Engineer: The binder covers a helix near the C-terminus, and the loops beside it, on 3,4-dihydroxy-2-butanone 4-phosphate synthase from Methanothermobacter thermautotrophicus.

The target sequence is: MEIVIMIQEALKALRRGEIVLVFDADNRERETDMIVAAEKIKPEHIRIMRNDAGGLICVPVSWENSEKLGIPYMTDIMEEASGRYPVLGKLSPHDIPYDEKSAFSITVNHRKTFTGITDNDRALTIGELAGICRDDRHESFGDLFRSPGHVTLLRAADGHVLRRGGHTEMSIALMEMAGLTGVAVCCEMMDDRTGNSLSTEDAMKYAREHDLIFMSGAELIESYMEFRS

The starting minibinder, 71 residues long, is: SIETDPFVFSIAFRLAAKRIAKRGFPVTDEALREVNRELREELGVYPSAKVDFDEAMAEAKAYVDRLAAAQ

How do they meet?

Analyst: The binder's first helix lies against the target's helix from Ala218 to Glu226, while its N-terminal strand follows the target's loop around Leu162 and Arg163. Every structure and binding outcome here is computed, not measured.

Engineer: With that design as the baseline, what does the binder change Arg19Gln do?

Analyst: Predicted affinity falls sharply. Arg19, in the first helix, hydrogen-bonds to target Ser229, and with glutamine the model finds no reliable placement for the binder. Arginine's reach or charge may be needed here.

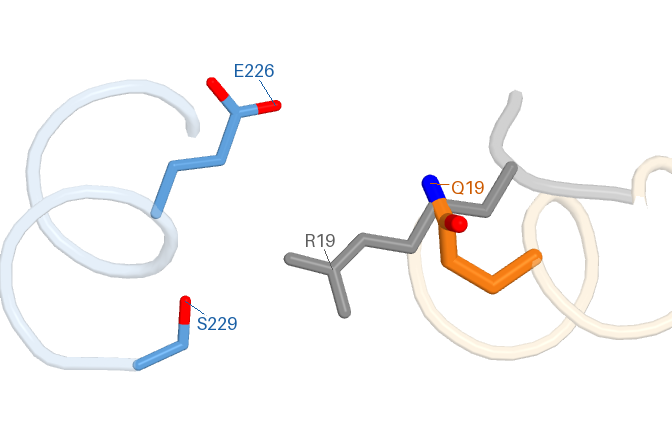
Arg19Gln, with the old side chain gray, the new one orange, and target Glu226 and Ser229 blue. Each close-up shows one of several predicted models, with close polar atoms joined by dashes; the description keeps to bonds found in a majority of the models.

Engineer: And Leu43Trp, in the second helix?

Analyst: Predicted binding is reduced. Leucine rests against target Met225, Arg228 and Ser229, whereas tryptophan leaves the docking uncertain. Its ring is probably too bulky for that space.

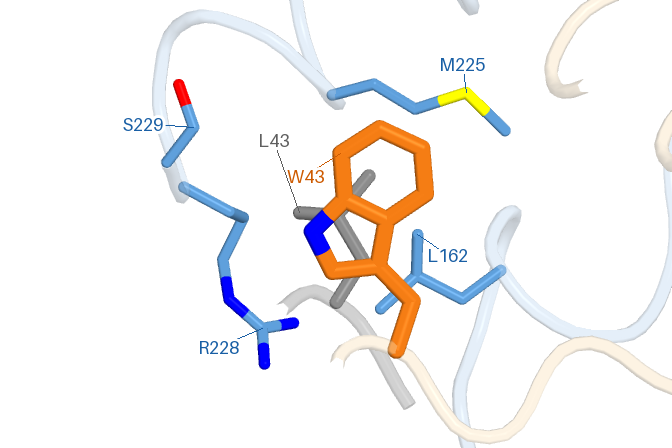
Leu43Trp beside target Leu162, Met225, Arg228 and Ser229.

Engineer: What about Ile11Lys, in the first helix?

Analyst: This variant is far less likely to bind, by the model. Ile11 touches target Ala218, Ile221, Glu222 and Met225, and lysine yields no dependable complex. Burying a charge on this mostly nonpolar patch is presumably costly.

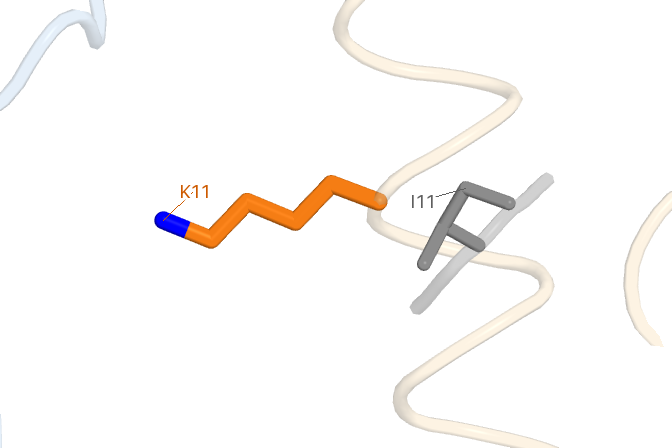
Ile11Lys, with the old binder overlaid on the new pose.

Engineer: How does Glu59Asp fare?

Analyst: Predicted affinity rises slightly, and this becomes the baseline. Neither acid makes lasting contact with the target from this third-helix position. Binder Tyr63 settles against target Glu222 as binder Leu15 leaves it, but that hardly explains the gain.

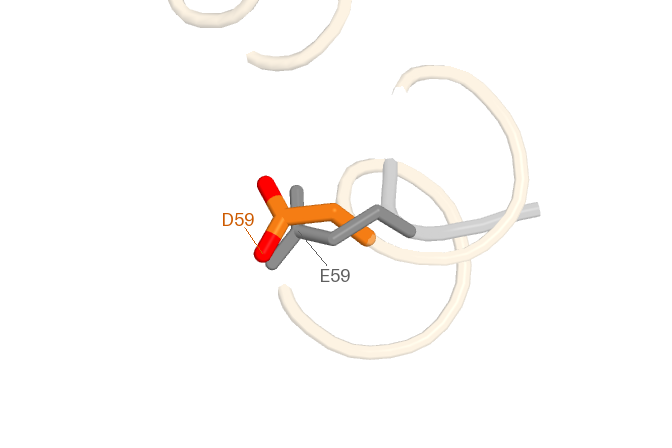
Glu59Asp on the binder.

Engineer: What happens with Ala12Tyr?

Analyst: The modelled interaction probably gets weaker, so alanine stays. Both residues touch target Met225 from the first helix. Some contacts form elsewhere, but binder Arg19 loses its hydrogen bond to target Ser229 and binder Leu43 leaves target Arg228. The larger ring may nudge its neighbours aside.

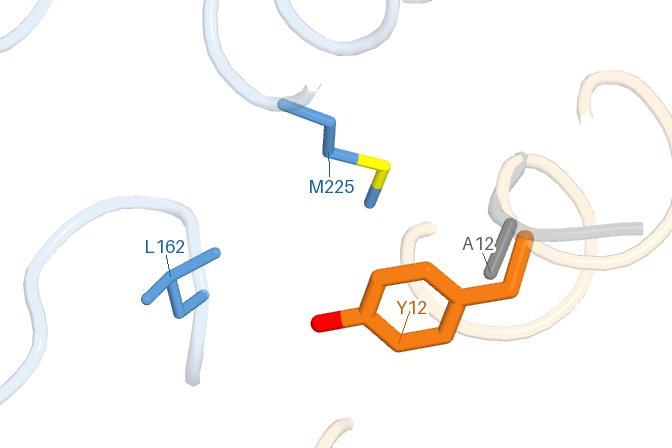
Ala12Tyr with target Leu162 and Met225.

Engineer: And Thr4Ser + Ile11Val together?

Analyst: Predicted binding is improved, and both changes join the baseline. In the first strand, serine keeps threonine's hydrogen bond to the backbone of target Leu162 but gives up contact with target Arg163. Valine still meets target Ala218, Ile221 and Glu222, though here not Met225. Binder Phe7 gains target Gly165 and Gly217, so the smaller side chains may let the binder sit closer. Neither change can be credited alone.

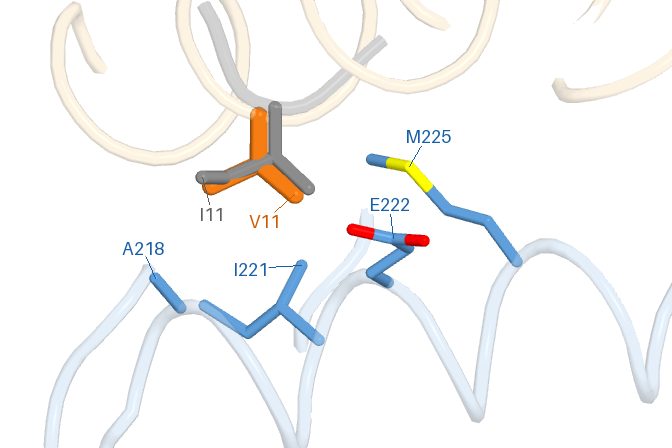
Ile11Val against target Ala218, Ile221, Glu222 and Met225.

Engineer: What comes of Leu15His + Lys50Tyr?

Analyst: Predicted affinity drops steeply. Histidine keeps leucine's contacts from the first helix to target Met225 and Glu226, but is more polar. In a binder loop, tyrosine replaces lysine's salt bridge to target Glu100 with a hydrogen bond. Binder Tyr63 also loses its hydrogen bond to target Glu222. Either change could be responsible.

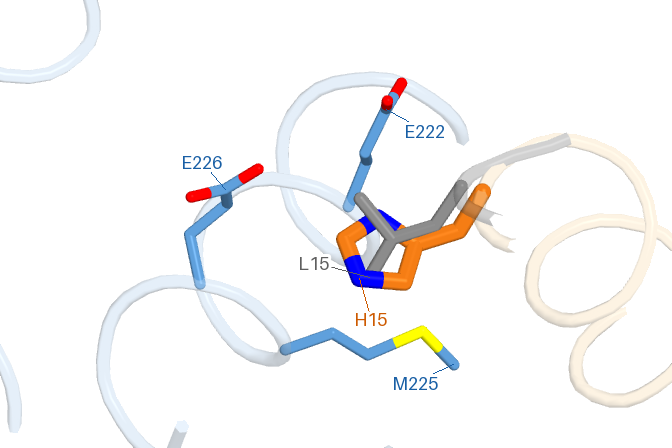
Leu15His near target Glu222, Met225 and Glu226.

Engineer: How about Phe9Met, in the first helix?

Analyst: The modelled interaction gets much stronger, making this the baseline. Neither side chain steadily touches the target. Elsewhere, binder Ile2 gains target Gly159 and Leu162, and binder Leu15 returns to target Glu222. The effect appears indirect, perhaps through the binder's own packing.

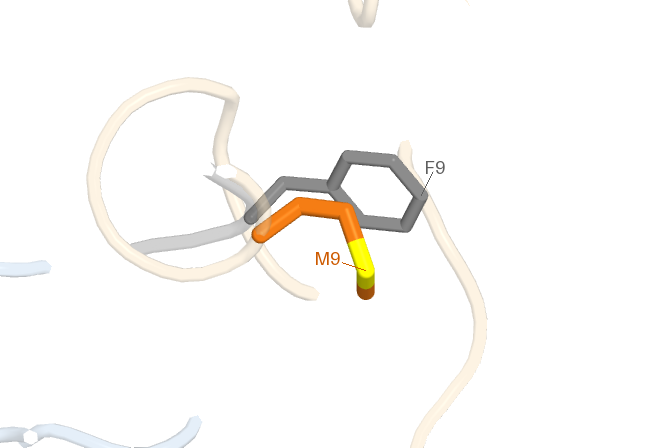
Phe9Met on the binder.

Engineer: What does Asp5Asn + Tyr63Phe do?

Analyst: Predicted binding is essentially unchanged, and the baseline stands. In the loop before the first helix, asparagine keeps aspartate's backbone hydrogen bond with target Arg163 and its contact with target Arg164. Phenylalanine lacks the hydroxyl that bonds to target Glu222 and only grazes it. That bond seems dispensable, unless the changes offset each other.

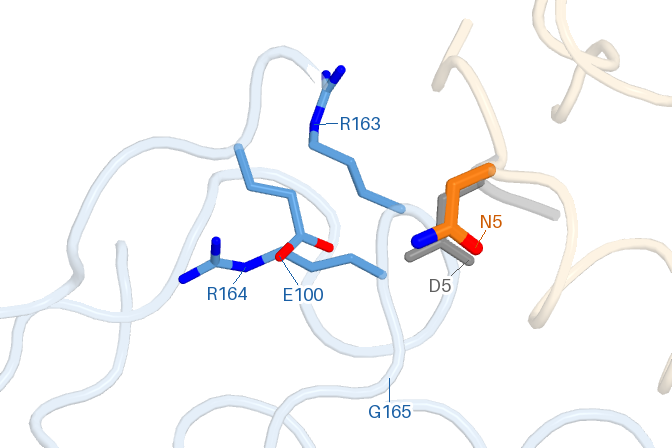
Asp5Asn with target Glu100, Arg163, Arg164 and Gly165.

Engineer: And Ile2Ala, in the first strand?

Analyst: Predicted affinity falls. Isoleucine spans target Gly159, Leu162 and Arg163, while alanine reaches only Arg163. A new backbone hydrogen bond there apparently cannot replace the lost nonpolar contact.

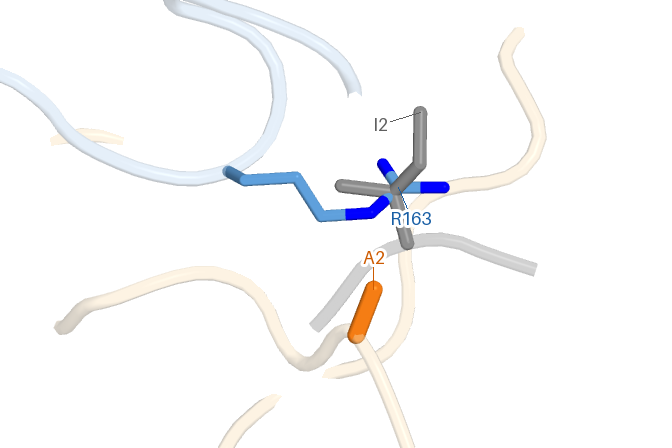
Ile2Ala by target Arg163, with the old binder overlaid on the new pose.

Engineer: What about Val8Ile + Leu15Gln, both in the first helix?

Analyst: By the model, binding becomes far less likely. Val8 nestles against target Val161, Leu162 and Arg164, and Leu15 against target Glu222, Met225 and Glu226. The variant has no trustworthy pose. Extra bulk at the first site or polarity at the second could explain that.

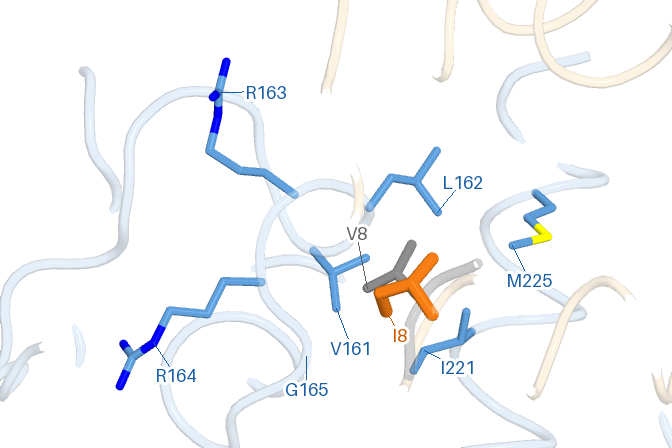
Val8Ile amid target Val161 through Gly165, Ile221 and Met225.

Engineer: And Val8Ile alone?

Analyst: Predicted binding is greatly reduced, so this change is damaging by itself. Isoleucine trades target Val161 for Ile221, and binder Asp5 loses both its backbone bond to target Arg163 and its contact with target Arg164. One extra carbon seems enough to lever the binder off this loop.

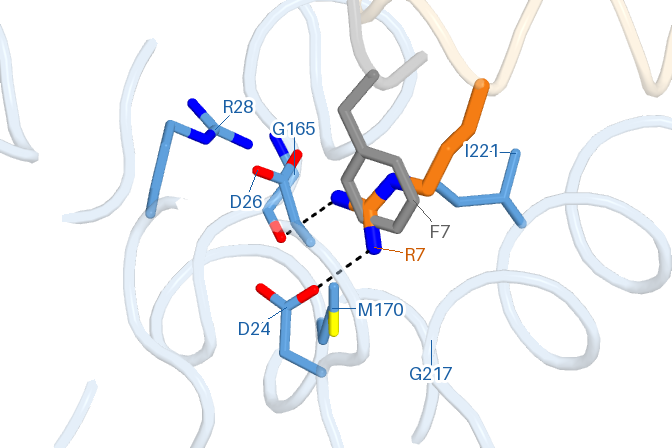
Val8Ile alone, with target Val161 through Gly165, Ile221 and Met225.

Engineer: How does Val11Met fare?

Analyst: The modelled interaction gets much weaker. In the current baseline, valine fits against target Ala218, Ile221, Glu222 and Met225. With methionine the binder cannot be placed with confidence, which suggests that being nonpolar is insufficient and shape matters too.

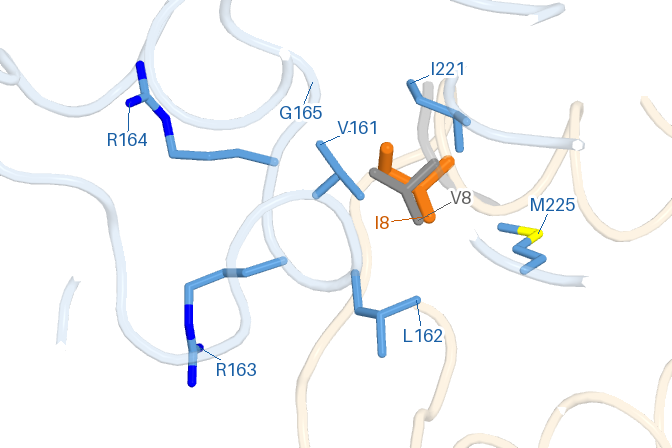
Val11Met and target Met204, with the old binder overlaid on the new pose.

Engineer: What does Asp5Asn do by itself?

Analyst: Predicted affinity stays about level, and the baseline keeps aspartate. The backbone bond with target Arg163 persists, and asparagine adds a hydrogen bond to target Asp99 without evident benefit. The backbone probably matters more here than the charge.

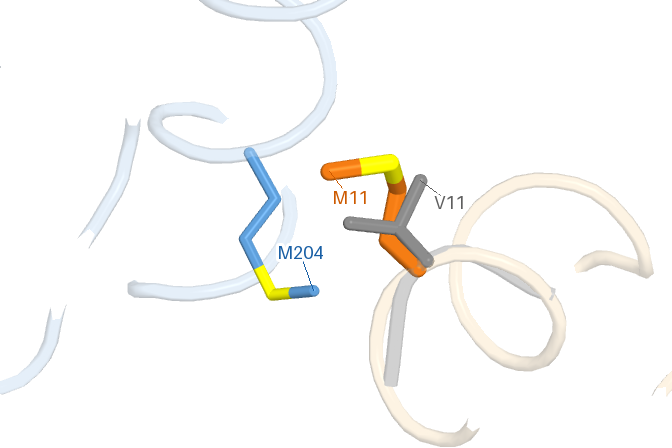
Val11Met and target Met204.



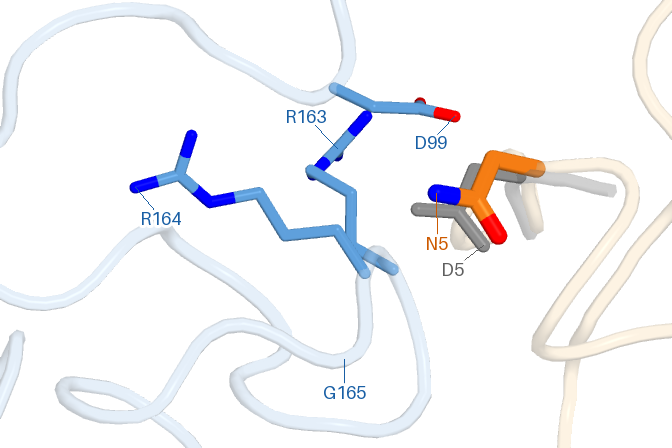
Asp5Asn with target Asp99, Arg163, Arg164 and Gly165.

Engineer: And Ala12Trp?

Analyst: Predicted affinity falls a long way. Alanine's methyl group sits against target Met225, and tryptophan leaves the complex unresolved. Taken with tyrosine's probable cost, this suggests little room for a ring.

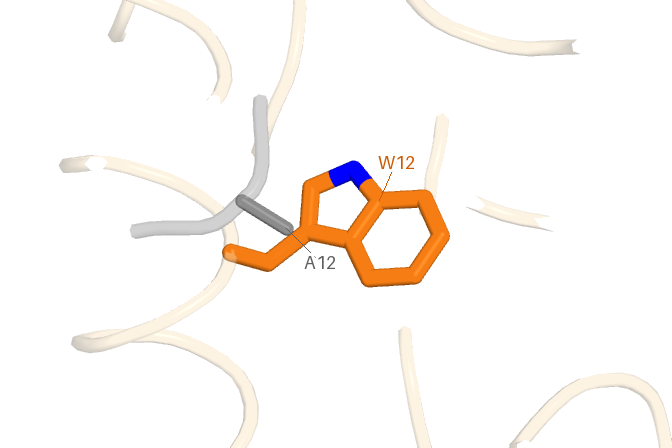
Ala12Trp, with the old binder overlaid on the new pose.

Engineer: What happens with Val11Phe?

Analyst: The model makes this variant much less likely to bind. Valine's fit against the target helix gives way to an uncertain pose. Lysine, methionine and phenylalanine all reach farther than valine or isoleucine, so the site seems to want a short, branched side chain.

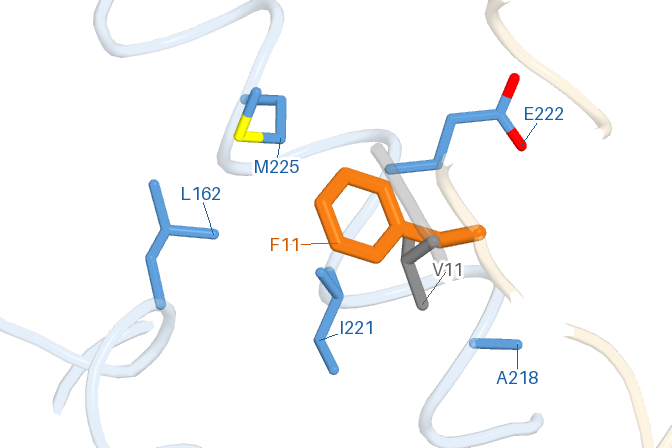
Val11Phe among target Leu162, Ala218, Ile221, Glu222 and Met225.

Engineer: How about Ile2Pro + Leu32Met?

Analyst: Predicted binding is reduced. Proline makes a backbone hydrogen bond to target Arg163 but loses isoleucine's packing along that loop. Position 32, in the binder's second helix, has no persistent target contact either way. The pattern resembles Ile2Ala, though the two changes cannot be separated.

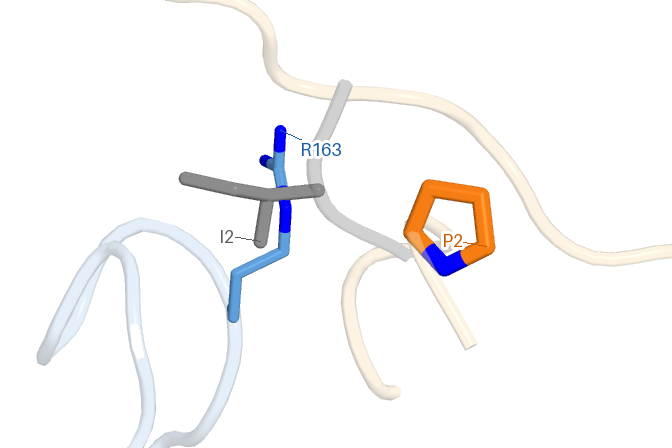
Ile2Pro by target Arg163, with the old binder overlaid on the new pose.

Engineer: And Ser4Ile?

Analyst: The modelled interaction weakens. Serine hydrogen-bonds to the backbone of target Leu162, which isoleucine merely brushes, and binder Asp5 loses its backbone bond with target Arg163. A small hydroxyl side chain, serine or threonine, probably helps align this stretch.

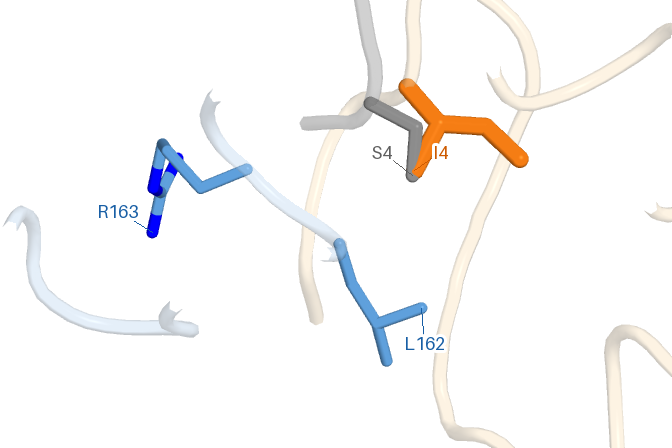
Ser4Ile beside target Leu162 and Arg163.

Engineer: Which design is best overall?

Analyst: The one carrying Thr4Ser + Phe9Met + Ile11Val + Glu59Asp, whose predicted binding is greatly improved over the start, with a confidently modelled interface.

Its sequence is: SIESDPFVMSVAFRLAAKRIAKRGFPVTDEALREVNRELREELGVYPSAKVDFDEAMADAKAYVDRLAAAQ

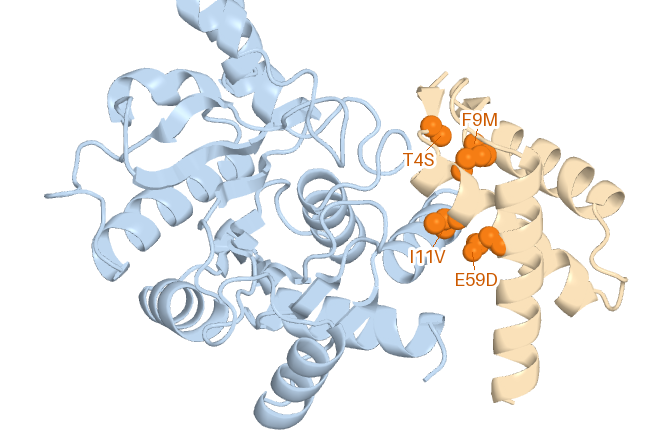
The final complex, with the target pale blue, the binder pale orange, and side chains that differ from the start as orange spheres.

Engineer: So what does this target want from a binder?

Analyst: Along the target loop from Gly159 to Gly165, the predictions favor a binder with isoleucine at position 2, a small hydroxyl at 4, a backbone hydrogen bond from aspartate or asparagine at 5, and valine at 8. Against the target helix, they favor a short, branched nonpolar residue at 11, alanine at 12, leucine at 43, and arginine at 19, which reaches target Glu226 and Ser229. Methionine at 9 is favored without steadily touching the target.

Binder Phe7, Leu15 and Lys50 also look worth keeping, though the evidence comes only from paired changes. One such pair, Phe7Arg + Tyr63Phe, lowers predicted affinity sharply and leaves no reliable pose, whereas Phe7 lies against target Ala25, Arg28, Gly165, Gly217, Ala218 and Ile221. Above all, the predictions argue against extra bulk at 8, 11, 12 and 43, and against charge at 11.